# Fitting a nanobody to an FeS cluster biogenesis domain

A phenylalanine in a surface loop is the landmark of this site on the target, an FeS cluster biogenesis domain-containing protein. Around it lie two helix lysines, a few acidic side chains and a strand tyrosine.

Target sequence: MELHISSLAKERLKKSLGDQPGYFKLFYDTEGCGCNGIIVILIVDQPEQFDVEIDSNLFPFLVDPKQQHNLDESMKLDAEENYPAYKLSSDSNSFGSNIRVRDIRGSKTTTDESSSCLLS

Starting nanobody: EVQLVESGGGVVQPGRSLRLSCAASGFTISRNYMHWVRQAPGKGLEWIGNIWGDGSIDYNPSLKSLVTISRDDSTNTLYLQMNSLRAEDTAIYYCARSLGYVPASYVFQLDYWGKGTLVTVSS

Predicted structure:
Amino acid sequence: MELHISSLAKERLKKSLGDQPGYFKLFYDTEGCGCNGIIVILIVDQPEQFDVEIDSNLFPFLVDPKQQHNLDESMKLDAEENYPAYKLSSDSNSFGSNIRVRDIRGSKTTTDESSSCLLS
Amino acid sequence: EVQLVESGGGVVQPGRSLRLSCAASGFTISRNYMHWVRQAPGKGLEWIGNIWGDGSIDYNPSLKSLVTISRDDSTNTLYLQMNSLRAEDTAIYYCARSLGYVPASYVFQLDYWGKGTLVTVSS
């Protein structure tokens, strides 16, 4: 799996990291449910044991292997010029156009096992 | 399996130059965040610089005039060129890989380390 990050997206991601250690993780969030998940860019303190590495032109992003099927082998991450949002896409799919960074360093994970939208 | 192997260390006279190599296997250095770090005898870790996946490079400001980081993507090898070496540059030099961003004051959190190569600057 690989991710090509635009120049603007790289600059904004670096700013979101600040002066603290941090890892980027692509997270398919089913909270706030309309029976569809959304992609969020998490900043986390450390990788989870079985996280999968996504190669990029910045440094690896992480993804839970249970969520890997929601993504494609080759993807692009772009930043909106005038908005604090990102777009994740591939040649064949769009994974979202209002993707946000959620910094969860030093707090509980945003992954809640109480996803209640659908049981299928 | 991820491996980092440094080489090119040894005894060198003050004022001379030395180039260190870091051969990487198990991953692609042009898709990773790579670092050079050193540790002088009896001292803590000192960050030298890093190279981002896209080839952009950051240096420790106190060392910027003395060092150059480069890489050869075809051989998956990271380099550290050191010039005008002084006795205080005597150290074990490590290359390292991180899966995330690690600021200079947090170099102890780098995820993967080589075994290091010793550079001794002695007249």

Numbering is sequential along each chain, not an antibody scheme, and all mutations are in the binder. Every structure and effect below is a model's prediction, with no experimental test behind it.

## The loops around target F59

R31H, in CDR1, is a predicted gain over the starting design. R31 forms a salt bridge with target E2 and rests against target D55 and S56. Histidine gives up the bridge, keeps the packing and hydrogen-bonds to D55, which suggests that a compact polar ring fits here better than a long cation. This mutant becomes the current lead.

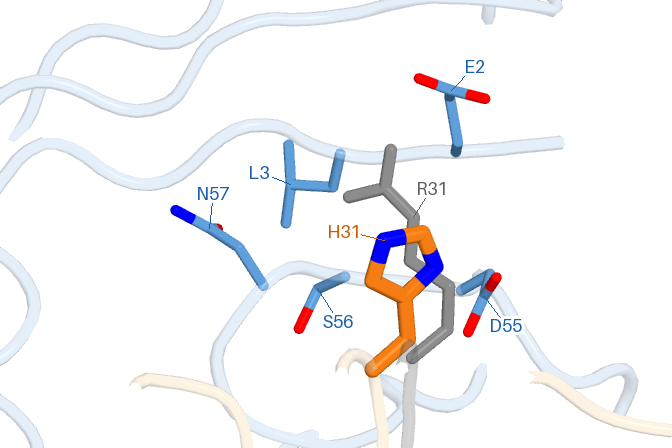
R31H beside target E2, D55, S56 and N57, with the old side chain gray, the new one orange and target residues blue. These views use one predicted model apiece and draw its polar contacts as dashes; the text counts only contacts that most of the models share.

Y101H, in CDR3, gives a poorer predicted binder and is dropped. Both rings touch target L17, and both residues hydrogen-bond to the target backbone at G18 and G22. The smaller histidine no longer reaches target D19, Q20 or F59, so lost packing is the likely cost.

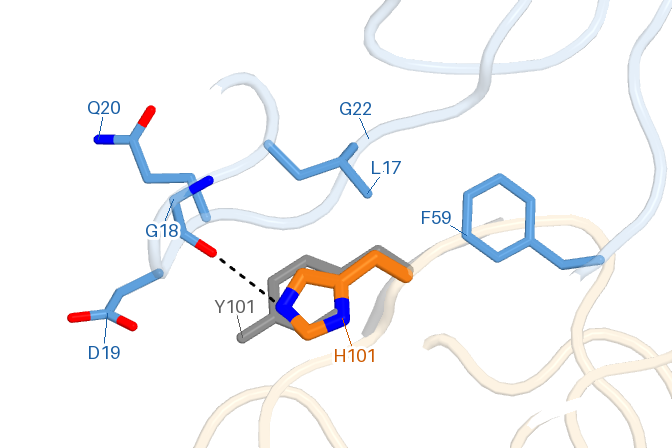
Y101H among target L17, G18, D19, Q20, G22 and F59.

W52E, in CDR2, leaves predicted binding about the same and is not kept. Tryptophan covers target K14, L17, L58 and F59, whereas glutamate makes only a salt bridge with K14. Binder G53 also loses its backbone bond to L58, and binder D54 its packing against target K10. The new charge pair may offset these losses.

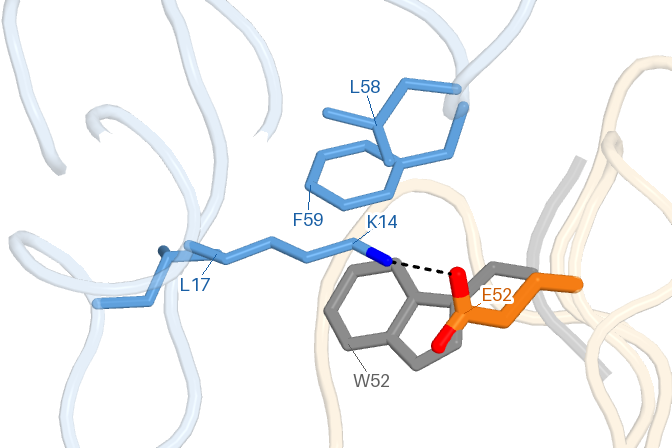
W52E facing target K14, L17, L58 and F59.

S30I+D54E+Y101N is a large predicted loss. In the current lead, S30 only grazes the target, D54 pairs with target K10 and K14, and Y101 lies against target L17, D19, Q20 and F59. The mutant cannot be placed reliably on the target, so its contacts are unknown and no single mutation can be blamed.

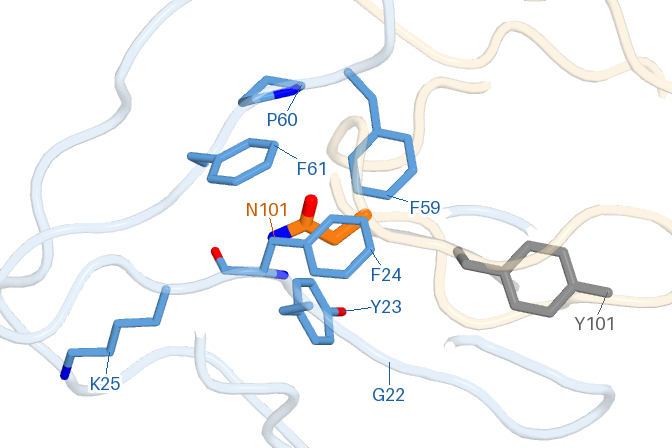
Y101N laid onto the earlier design's pose, near target G22, Y23, F59 and P60.

## Target Y23 and the helix lysines

Y101H+V102I+D111Q is predicted to stabilize the complex, and all three mutations carry forward. H101 again keeps its hydrogen bonds while shedding packing. V102 has no lasting contact, but the larger isoleucine reaches the ring of target Y23. Q111 preserves the hydrogen bond and packing that D111 makes with Y23, without the negative charge. Since Y101H alone is a loss, the benefit probably comes from V102I, D111Q or their combination with it, but no mutant separates them.

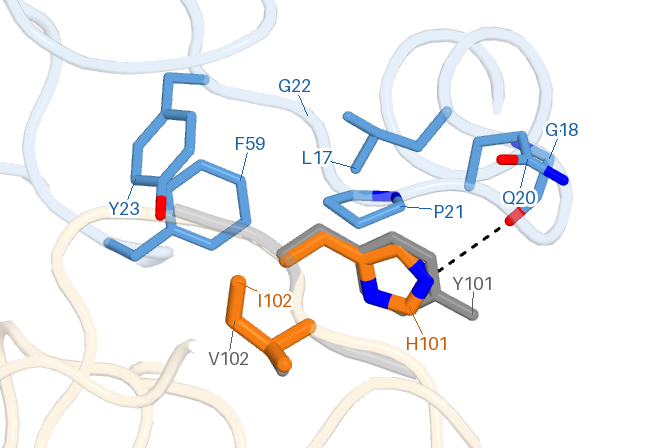
Y101H and V102I near target L17, G18, G22 and Y23.

With S56D in CDR2, the nanobody is a better predicted binder. The serine's hydrogen bond to target K14 becomes a salt bridge, placing a second carboxylate, alongside binder D54, at the lysine pair. That charge match is a plausible cause, though other contacts move too. Binder H31 gains contacts with target N57 and the backbone of target S56, and binder Y33 reaches target P60, while binder W52 and G53 lose their hold on target L58. S56D joins the current lead.

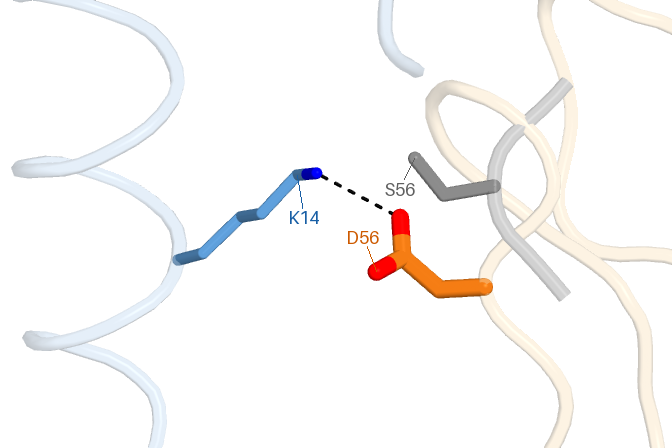
S56D next to target K14.

## The surface from target P60 to G22

N32S, in CDR1, is predicted to destabilize the complex. Asparagine sits against target P60, while the shorter serine only brushes it. Binder Y33 also leaves P60 and binder H31 loses its bond to the target backbone, although binder G53 regains its own. N32 stays, and it may help seat the whole loop.

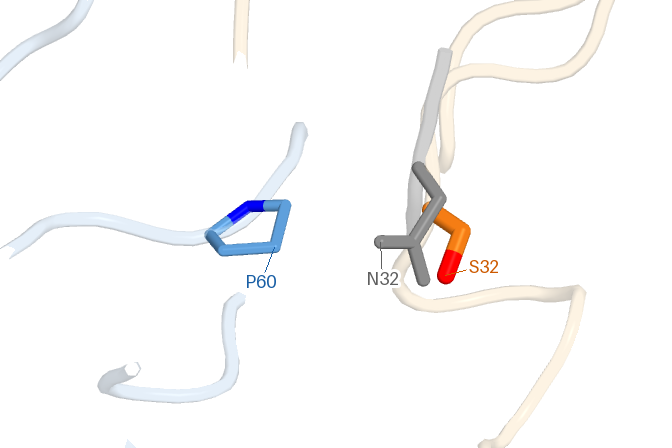
N32S beside target P60.

G100S, in CDR3, brings a large predicted loss. Serine presses against target G22 and Y23, which glycine hardly contacts, but binder I102 comes off Y23 and binder N32 and Y33 come off target P60. Probably even a small side chain acts as a wedge here, or the loop needs glycine's backbone freedom. More contact at one position can mean a poorer fit overall.

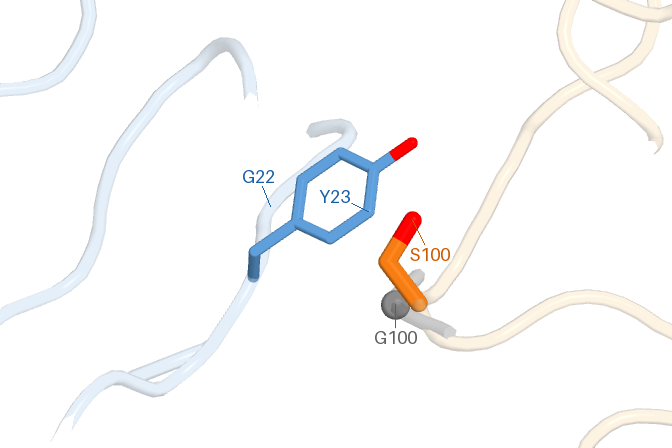
G100S against target G22 and Y23.

Y33P+R97H+H101A makes a far poorer predicted binder. It replaces the ring lying on target F59 and P60, the arginine paired with target E53 and the histidine touching target L17. No trustworthy bound arrangement emerges, so the damage cannot be divided among the three.

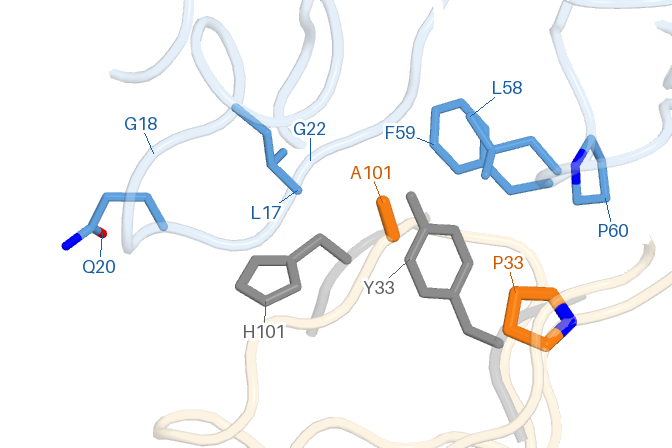
H101A and Y33P with target L17, G18, G22, F59 and P60.

L99T, in CDR3, is predicted to destabilize the complex severely. Leucine spans target Y23, E53 and P60, while the shorter, more polar threonine retains only P60. Binder Q111 also lets go of Y23, and binder Y33 of P60. The leucine appears to be a hydrophobic plug that supports the contacts around it.

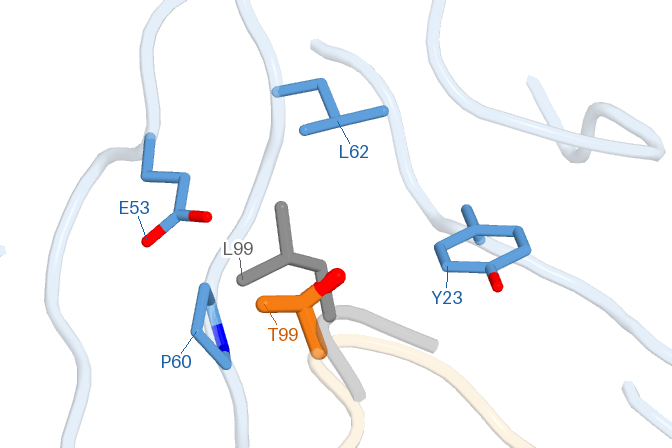
L99T among target Y23, E53, P60 and L62.

## The rims near target D55 and P21

S30F, in CDR1, is a large predicted loss. Serine lies just within reach of target L58, and phenylalanine finds no stable partner. Next door, binder H31 gains a backbone bond to target N57 but abandons target D55, and binder N32 leaves target P60. The bulky ring seems to displace its neighbours while adding nothing itself.

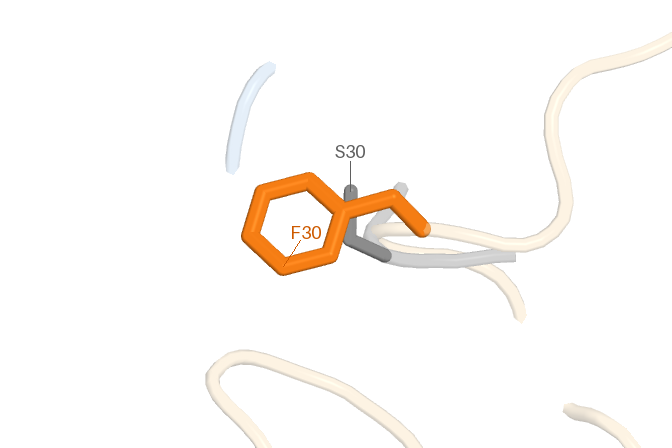
S30F, with no target residue close enough to be drawn.

Y106M, in CDR3, is roughly neutral for predicted binding. Tyrosine leans on target P21, whereas methionine makes no persistent contact. Packing of binder P103 with target Q20 and of binder Q111 with target Y23 also disappears. The contacts do not explain why this costs so little. The current lead keeps Y106.

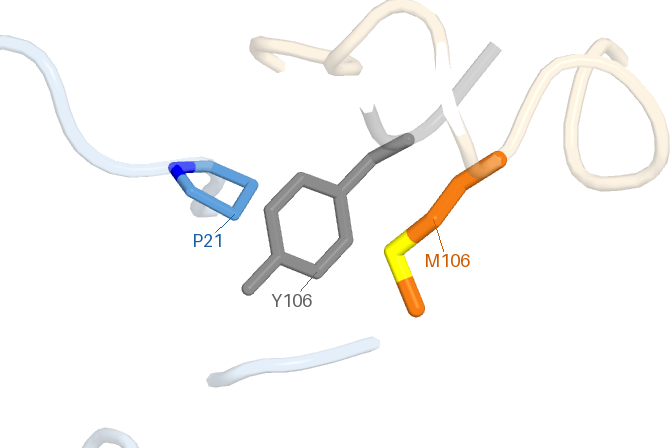
Y106M beside target P21.

For G53Q+R97K+Y106G, the result is a large predicted loss, and the model finds no dependable way to dock it. In the current lead, G53 skims target L58, R97 pairs with target E53 and Y106 meets target P21. Glutamine could crowd the CDR2 turn, lysine could miss arginine's geometry, and glycine could loosen CDR3, but none is tested alone.

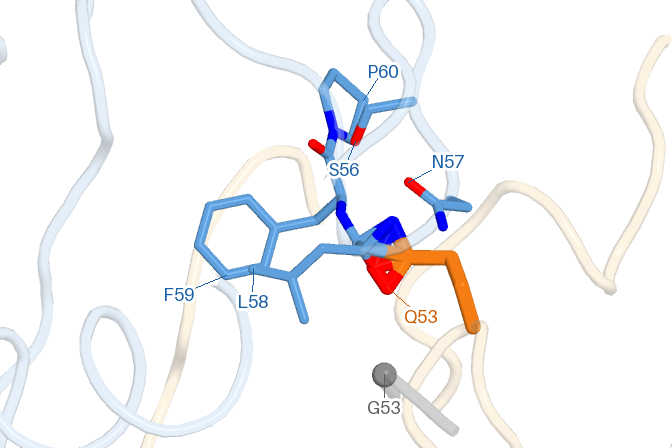
G53Q near the target loop from S56 to P60.

H31K yields a poorer predicted binder. Like the original arginine, lysine forms a salt bridge with target E2. It still touches target D55, but lacks histidine's hydrogen bonds to D55 and the target S56 backbone. Elsewhere, binder Y33 leaves target P60 and binder Y112 loses its bond to target E53, and contacts gained at target L58 and P47 evidently do not compensate. Both long cations thus trail histidine, suggesting that its local hydrogen bonding is worth more than the charge pair with E2.

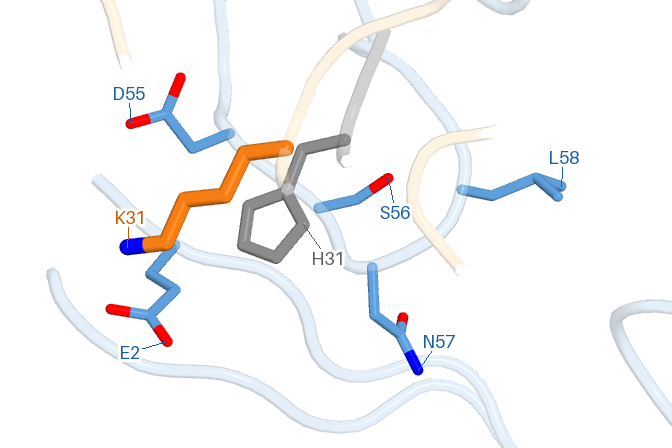
H31K with target E2, D55, S56, N57 and L58.

## The face around target L17 and K14

H101F is a predicted loss. Phenylalanine adds packing against target D19 and Q20 and keeps the backbone bond to target G22, but cannot donate a side-chain hydrogen bond to target G18. Binder H31 and Y33 lose contacts, while binder W52, G53 and Y106 gain some. Tyrosine and histidine both make the G18 bond, so a ring with a donor seems to suit this position.

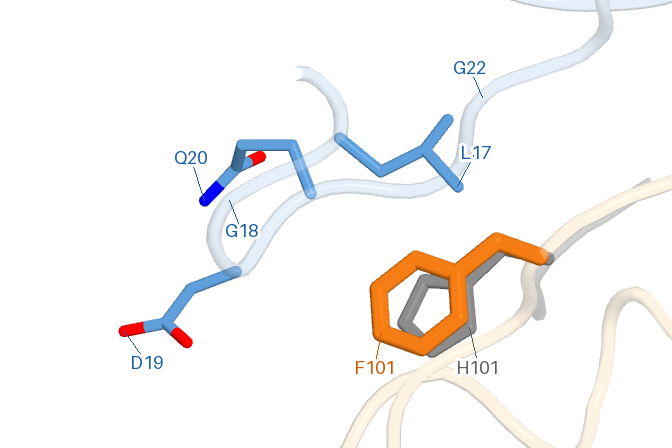
H101F alongside target L17, G18, D19, Q20 and G22.

W52E+D56W+R97N is predicted to destabilize the complex greatly. E52 gains a salt bridge to target K14, but W56 forfeits one, and N97 no longer reaches target E53. Binder H31 also loses its hydrogen bonds. W52E alone is neutral in an earlier lead, which points tentatively to the other two mutations.

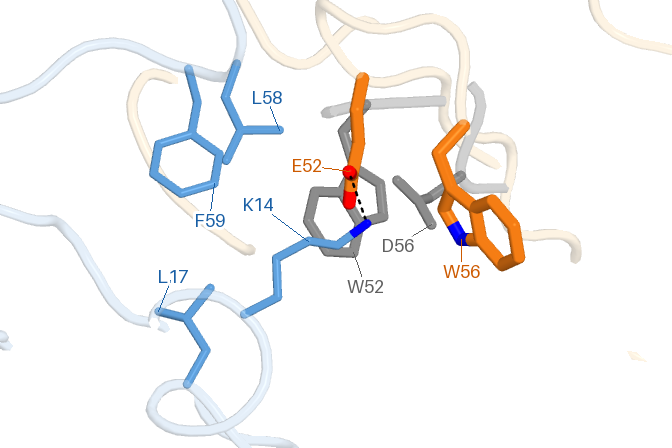
W52E and D56W near target K14, L17, L58 and F59.

Y33L+G100N+H101S is a much poorer predicted binder. L33 loses the tyrosine's packing with target F59 and P60, and S101 retains target L17 and G22 but misses the bond to target G18. N100 pushes against target G22 and Y23 while binder I102 leaves Y23. That echoes G100S, though any of the three mutations may contribute.

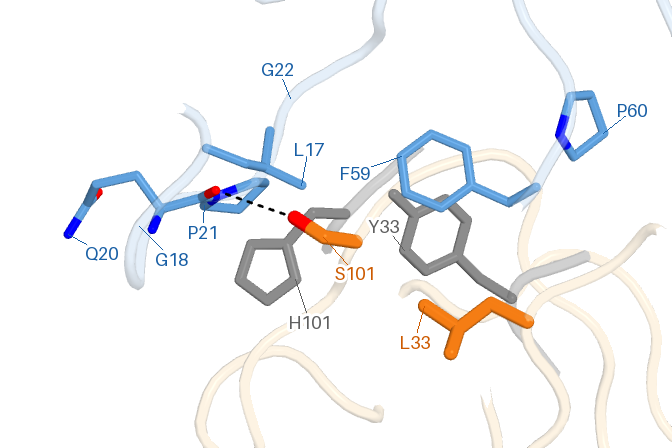
H101S and Y33L with target L17, G18, G22, F59 and P60.

## The whole interface

The best design is R31H+S56D+Y101H+V102I+D111Q, a far better predicted binder than the start, with a confidently modelled interface.

Final nanobody: EVQLVESGGGVVQPGRSLRLSCAASGFTISHNYMHWVRQAPGKGLEWIGNIWGDGDIDYNPSLKSLVTISRDDSTNTLYLQMNSLRAEDTAIYYCARSLGHIPASYVFQLQYWGKGTLVTVSS

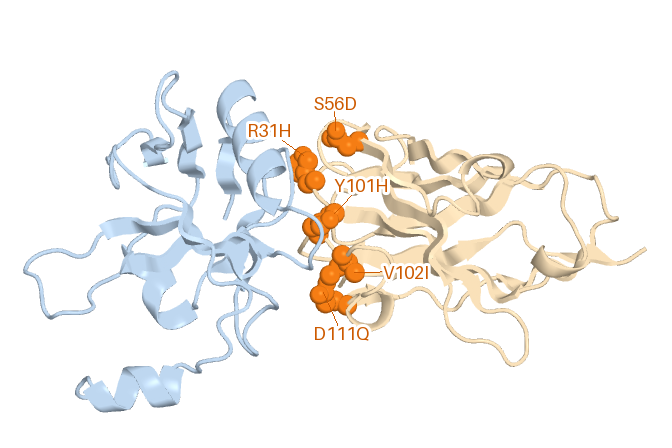
The final complex, with the target pale blue, the binder pale orange and side chains that differ from the start as orange spheres.

The predictions favor a snug centre, with binder L99 spanning target Y23 and P60, binder N32 and Y33 covering P60, and Y33 also meeting target F59. Binder I102 and Q111 both engage Y23, though their separate value is unknown. Position 101 appears to want a ring that can hydrogen-bond to target G18, and tyrosine beats histidine in the only direct comparison.

Around that centre, the predictions favor aspartates at binder 54 and 56 facing the target lysines, and histidine at 31 against target D55. Arginine at 97 pairs with target E53 and looks worth keeping, although it is only ever changed in combination. Binder positions 52 and 106 each tolerate a substitution without benefit. The changes to avoid are a side chain at G100, a bulky ring at S30, shorter polar residues at N32 or L99, and a long cation at position 31.